A phenylalanine, one residue from the end of the target chain, offered its aromatic ring to the first binding loop of a nanobody. The target was a recombinase family protein from Pseudomonadota, possibly a single domain of it. All structures and binding effects described here were calculated, and none was measured.

Target sequence: MAKIIGYARVSTNDQNLDLQIDALKKDGCTKRNIFLDKVSGTKKDRPGLEACLAILEPGDTLLVSRRFH

Starting nanobody: QVQLVESGGGPVEAGGSLRLSCAASGRTFSIEAMAWFRQAPGKEREFLSVLGWETGDTSIADSVKGRFTMSRDPAKITVYLQMNGLKPEDTAVYYCAALRAPPDRKLSSLVIIADWGQGTQVTVSS

Backbone model:
Amino acid sequence: MAKIIGYARVSTNDQNLDLQIDALKKDGCTKRNIFLDKVSGTKKDRPGLEACLAILEPGDTLLVSRRFH
Amino acid sequence: QVQLVESGGGPVEAGGSLRLSCAASGRTFSIEAMAWFRQAPGKEREFLSVLGWETGDTSIADSVKGRFTMSRDPAKITVYLQMNGLKPEDTAVYYCAALRAPPDRKLSSLVIIADWGQGTQVTVSS
């Protein structure tokens, strides 16, 4: 079954986190298919992006809140 | 759409190396990232690596970190997967994917569509 997978990078201020999650849900993501990474001054890795790509299959749609990478 | 052609697969002995290539053509201006996956017989598709097109930054799955590296040639719109220290467990069909952002934006989120190559077979003998 084709999935709608959501990905967001959240800012250190988190003011827009709920808005980003709500936007992904409105666009068709279920909560279990939403993946998050934190934007911090000391972290460069993206375990959330890797996790979301790990379940990506042909026919799936990936929704990215505001920006990709 | 983007058309992807993988190449460089084939038979190789355990401990050996291969370099896979994936050349993109078509509507390549919309590419945001390119990625490598593999699928062994009877198993689910496995993510290996992703490269962000604008920055060239890469991320690689822990299962192959230290053995596989991803790179690109932006002039040829081509990505590579360098595979070292190959094991029989690496036997699989290797797929390239292009992650694209088409221009139609009715949604509040950026829609990413993946185009997939046909795959190239890698067979590692013991």

Numbering ran sequentially along each chain, without an antibody scheme. The phenylalanine, target Phe68, met Glu32 and Ala33 of the binder's CDR1 loop. CDR3 paired its backbone with target Leu62 and Val64 and hydrogen-bonded to target Asp27, while CDR2 and the framework covered the target helix bearing Glu50 and Leu53. This design served as the first template, meaning the best design so far, from which each mutant was made.

S109M+L110P left predicted binding about the same. In CDR3, Ser109 had hydrogen-bonded to target Asp27, whereas methionine lay against target Ala23, Leu24 and Ser65. Pro110 preserved leucine's backbone bond and packing with target Val64. New packing may have offset the lost polar contacts.

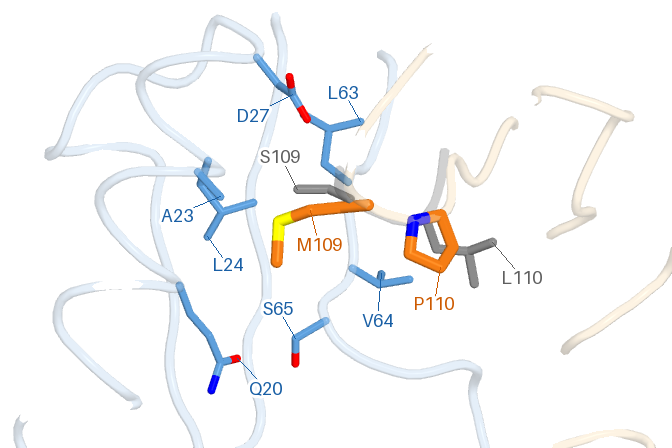
S109M+L110P is shown with old side chains in gray, new ones in orange, and target residues, including Leu24, Asp27 and Val64, in blue. Here and below, any dashes link polar atoms that lie close in one sampled model; the discussion ignores those that don't recur across predictions.

S109Y+L110P was neither favored nor disfavored by the calculation. Tyr109 kept the backbone bond to target Asp27 and spread over target Leu24 and Leu63 through Ser65. Position 109 evidently had room for a large side chain, at least beside proline, but the template stood.

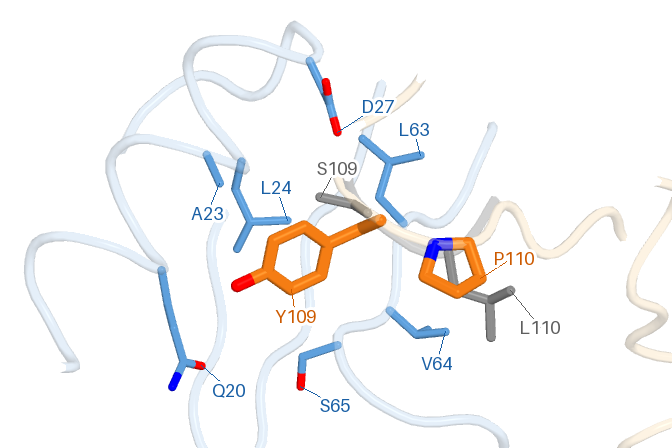
S109Y+L110P is shown with target Leu24, Asp27 and Leu63 through Ser65.

L99I+S109I was predicted to bind far worse. Leu99 in CDR3 had only grazed target Leu53, Leu56 and Phe68, and isoleucine at 109 removed the hydroxyl that had bonded to target Asp27. No reliable model of the complex emerged, so contacts could not explain the size of the loss.

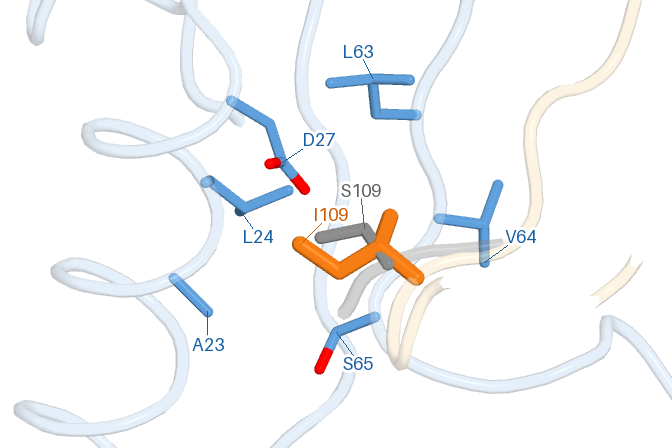
S109I is shown near target Leu24, Asp27 and Leu63.

The calculation strongly disfavored S59G+L99Y+L110A. Glycine removed a CDR2 hydroxyl bonded to target Glu50, alanine shortened the side chain resting on target Val64, and tyrosine enlarged position 99. Any of these could have contributed, and the binder could not be placed with confidence.

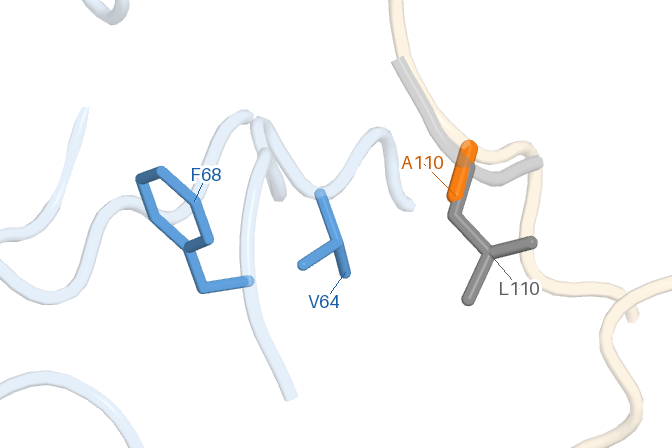
L110A is shown with target Val64 and Phe68.

L110Y+A114K was expected to hurt. These CDR3 mutations put a bulky ring where leucine had met target Val64, and a charge where alanine had brushed target Leu56. Either might have suited those nonpolar neighbors poorly, although the modelled complex was too uncertain to tell.

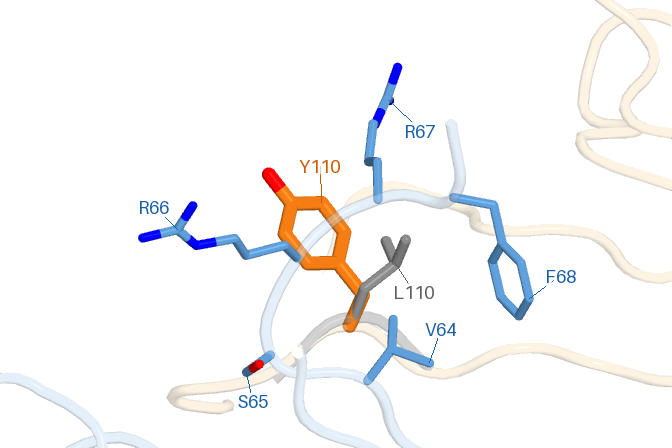
L110Y is shown beside target Val64 through Phe68.

G52S+L99P+S109K was predicted to bind much worse, and gave no dependable structure. Gly52 in CDR2 had made no lasting target contact. Proline could have distorted CDR3, and any attraction between Lys109 and target Asp27 was apparently insufficient to rescue the mutant.

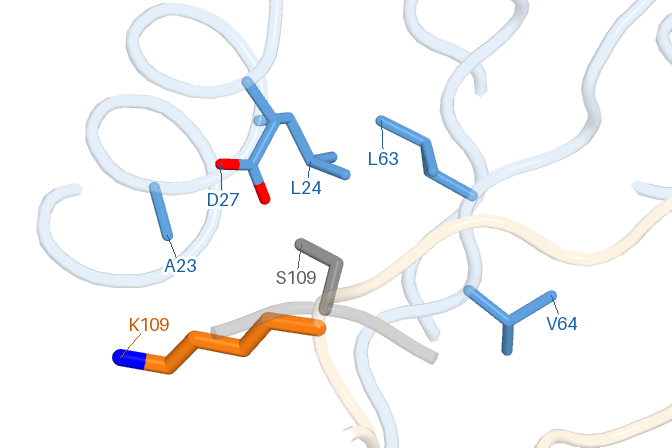
S109K is shown near target Ala23, Leu24 and Asp27.

G52I+I113K was favored by the calculation and became the template. Neither position had previously held a steady contact. Ile52 now reached target Arg46, Phe68 and His69, while Lys113 in CDR3 hydrogen-bonded to target Thr61. Binder Phe37 and Val50 also gained packing against the target helix. Filling the space beside glycine and adding a long hydrogen-bond donor were both plausible benefits, but their effects could not be separated.

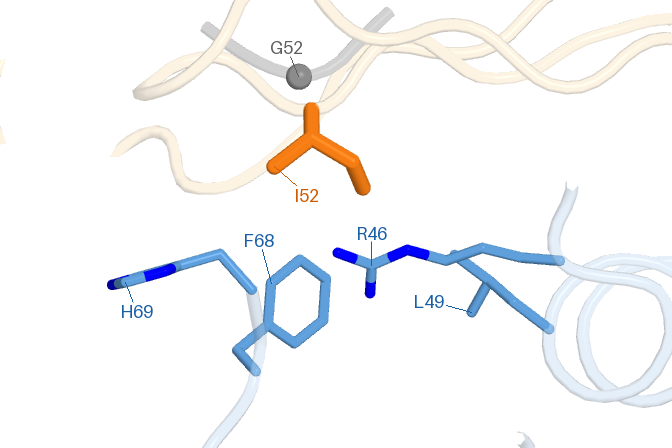
G52I is shown among target Arg46, Leu49, Phe68 and His69.

I52N+D57Q+L107Q was predicted to bind worse than this new template. Polar Asn52 retained only target His69 of isoleucine's partners, and Gln57 lost aspartate's contact with target Lys44. In CDR3, position 107 exchanged a backbone bond to target Arg66 for packing on target Asp27. Binder Ser59 also lost its hydrogen bonds to target Arg46 and Glu50, suggesting a general loosening of CDR2.

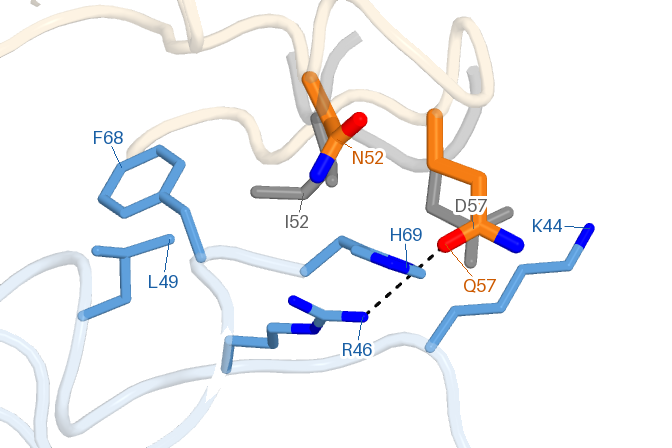
I52N+D57Q is shown with target Lys44, Arg46, Phe68 and His69.

S59Q+I112V was expected to make little difference and was not retained. Gln59 reproduced serine's hydrogen bonds to target Glu50 and the backbone of target Arg46. Val112 kept the backbone pairing with target Leu62, while its other packing shifted from target Val64 to Phe68. Both replacements appeared able to do the original jobs.

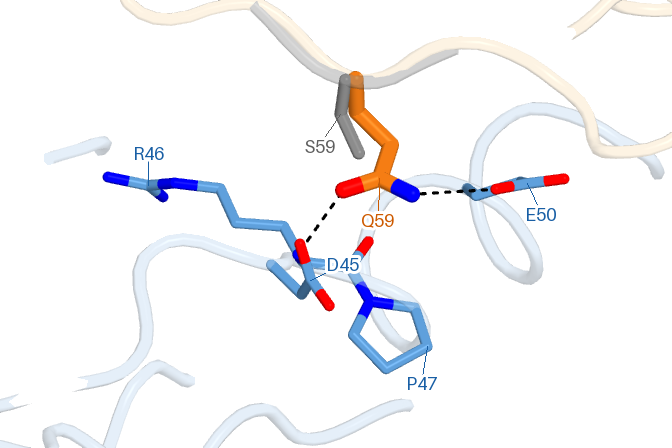
S59Q is shown near target Arg46 and Glu50.

I52N+L99F was heavily disfavored by the calculation. Asparagine replaced the nonpolar side chain lying against target Arg46, Phe68 and His69, and a rigid ring replaced the leucine that touched target Leu53 in this template. Lost packing and crowding were possible causes, but there was no trustworthy complex in which to check them.

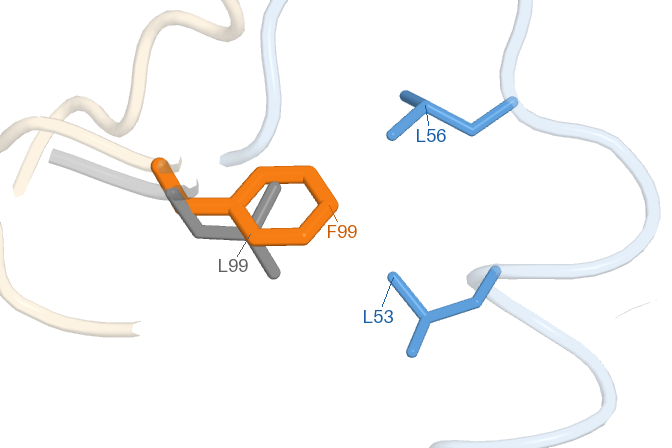
L99F is shown with target Leu53 and Leu56.

L107Y+L110P was predicted to bind better, and both mutations were carried forward. Tyr107 gave up leucine's backbone bond to target Arg66 and lay across target Asp27, Thr61 and Leu63, a mixed surface suited to a ring with a polar tip. Pro110 kept the backbone bond to target Val64, as proline can through its carbonyl. Binder Glu32 also gained contacts with target Arg67 and Phe68. Since L110P had appeared in neutral mutants, tyrosine was a tempting explanation, but neither mutation was tested alone.

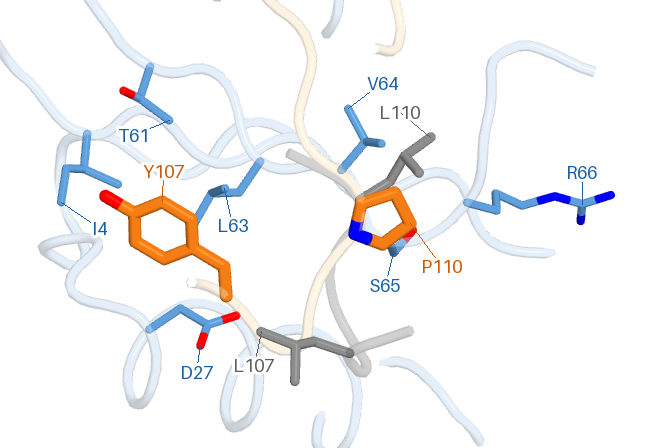
L107Y+L110P is shown with target Asp27, Thr61, Leu63 and Val64.

A33L+P102S+S109V was expected to help and became the template in turn. Leu33 kept alanine's contact with target Phe68 and extended to target Leu49. Val109 surrendered the side-chain bond to target Asp27 but kept the backbone one, and added packing on target Leu63 and Val64. Position 102 in CDR3 made no steady contact before or after. The added nonpolar packing may have outweighed the contacts lost between binder Ile52 and target Phe68 and between binder Leu99 and target Leu53.

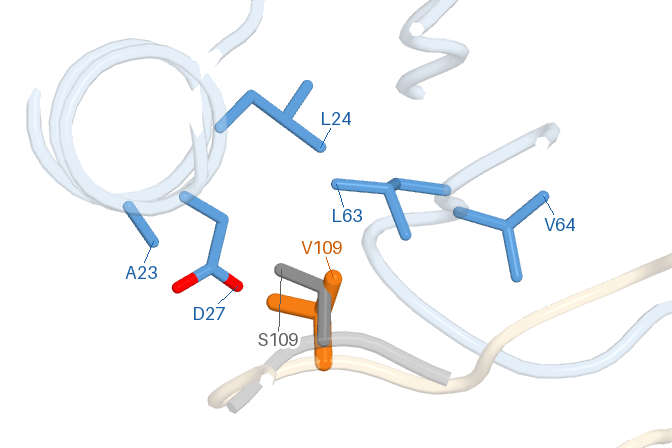
S109V is shown near target Asp27, Leu63 and Val64.

The calculation was indifferent to D57R+T58A, so the template was kept. Asp57 had formed a salt bridge with target Lys44, and arginine put a like charge there instead. Position 58 remained without a steady partner. The contacts suggested a penalty that did not appear, perhaps because water screened these flexible charged groups.

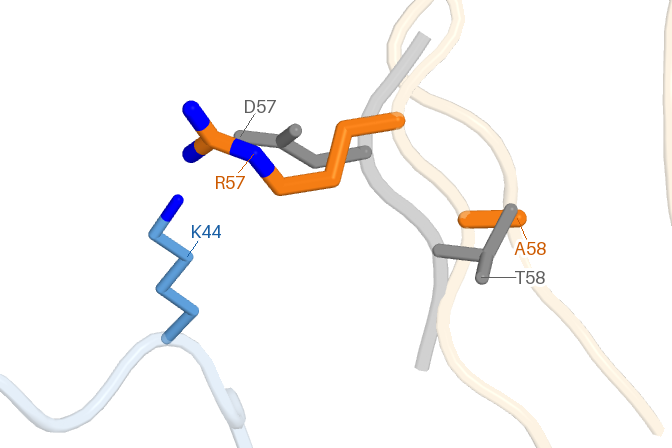
D57R+T58A is shown beside target Lys44.

T55V+T58I+P110E was predicted to bind about as well as the template and was set aside. Val55 touched target His69 as threonine had, and Ile58 found no partner. Glu110 kept the backbone bond and packing with target Val64, although both this position and binder Glu32 lost contact with target Arg67. The backbone bond at 110 thus survived with quite different side chains.

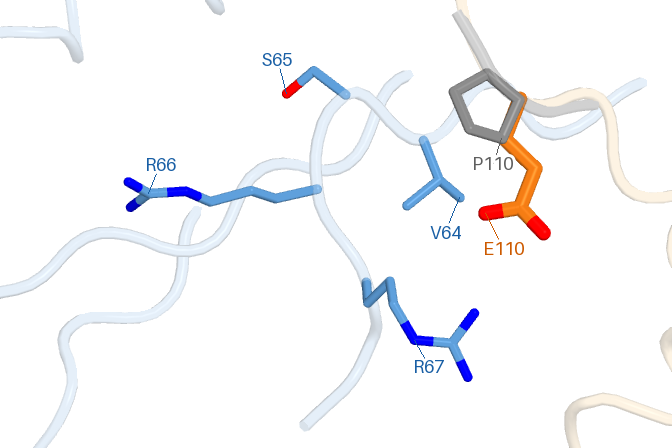
P110E is shown with target Val64 through Arg67.

L33M+S108A+I112E was expected to hurt severely. Ile112 had paired with the backbone of target Leu62 and nestled among target Leu62, Val64 and Phe68, whereas glutamate hardly reached Leu62. Ala108 lost serine's bonds to target Asp27 and paired with target Ser65 instead, and Met33 lost target Phe68. A charge in a nonpolar patch, together with the missing hydroxyl, may have shifted CDR3 along the target strand.

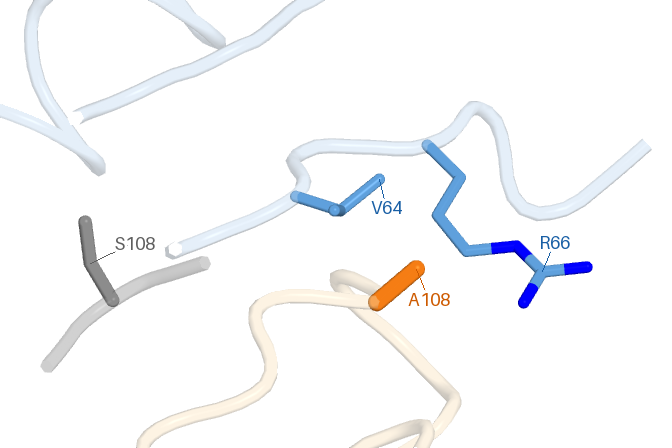
S108A is shown near target Val64 and Arg66, with the old binder laid onto the new pose.

E54R+L99V was disfavored by the calculation. Glu54 in CDR2 had rested against target His69, while arginine only skimmed that residue and target Phe68. Val99, like leucine, made marginal contacts, and framework Arg45 lost target Pro58. A positive charge may have suited the arginine-rich end of the target poorly, but the change at 99 could equally have been responsible.

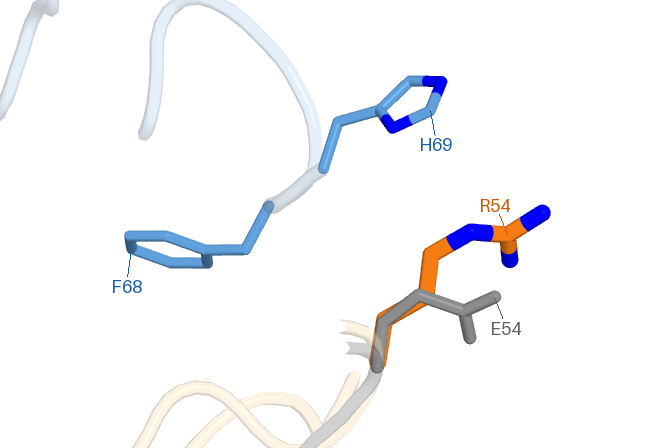
E54R is shown with target Phe68 and His69.

L33W+V50T was predicted to bind worse. Trp33 kept leucine's partners and added target Leu62, but the more polar Thr50 lost target Leu49 while keeping Leu53. Binder Pro110 and Ile112 both lost packing on target Val64, and Ile112 also lost target Phe68. The large ring may have won its extra contact at the expense of CDR3.

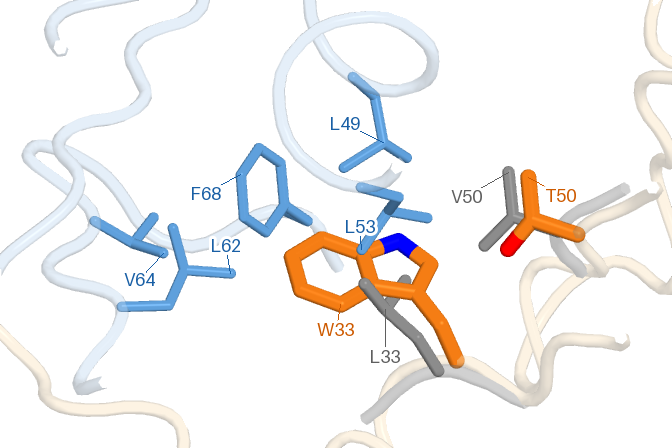
L33W+V50T is shown among target Leu49, Leu53, Leu62, Val64 and Phe68.

The best design overall carried A33L+G52I+P102S+L107Y+S109V+L110P+I113K. It was predicted to bind far better than the starting nanobody, and its interface was modelled with confidence.

Final nanobody: QVQLVESGGGPVEAGGSLRLSCAASGRTFSIELMAWFRQAPGKEREFLSVLIWETGDTSIADSVKGRFTMSRDPAKITVYLQMNGLKPEDTAVYYCAALRASPDRKYSVPVIKADWGQGTQVTVSS

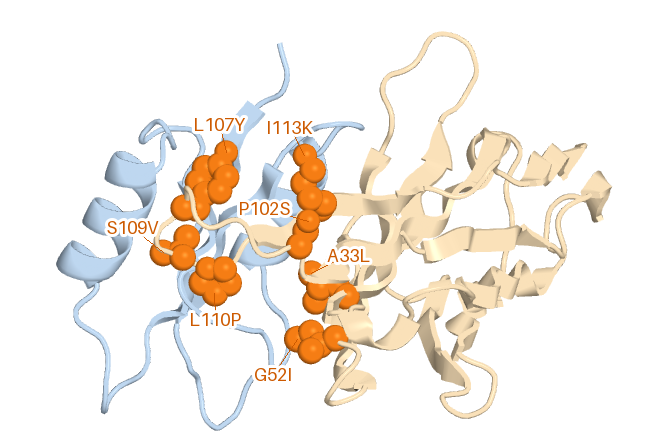
The whole final complex is shown with the target in pale blue, the binder in pale orange, and side chains that differ from the start as orange spheres.

Taken together, the predictions favored a binder whose CDR3 lay along the target strand, with positions 110 and 112 pairing backbone to backbone with target Val64 and Leu62. Nonpolar isoleucine or valine suited 112, while 110 accepted leucine, proline or glutamate. Around this core, the favored design had tyrosine at 107, a serine at 108 bonded to target Asp27, valines at 109 and 111 against target Leu63, and a lysine at 113 bonded to target Thr61. Medium-sized nonpolar side chains at 33, 50 and 52 covered target Arg46, Leu49, Leu53 and Phe68. A hydrogen-bonding side chain at 59 met target Glu50, and framework Phe37, Phe47 and Trp116 lay against the helix and the loop after it. Positions 55, 57 and 58 appeared more forgiving.

The predictions disfavored mutants with a charge at 112, alanine at 108, polar residues at 50 or 52, methionine or tryptophan at 33, arginine at 54, or alanine or tyrosine at 110. Every mutant that replaced binder Leu99 was also predicted to bind worse, which its sparse contacts did not explain. Because each of these mutations came with others, none was individually shown to be harmful, but the calculations favored keeping Leu99, the nonpolar packing and the backbone pairing intact.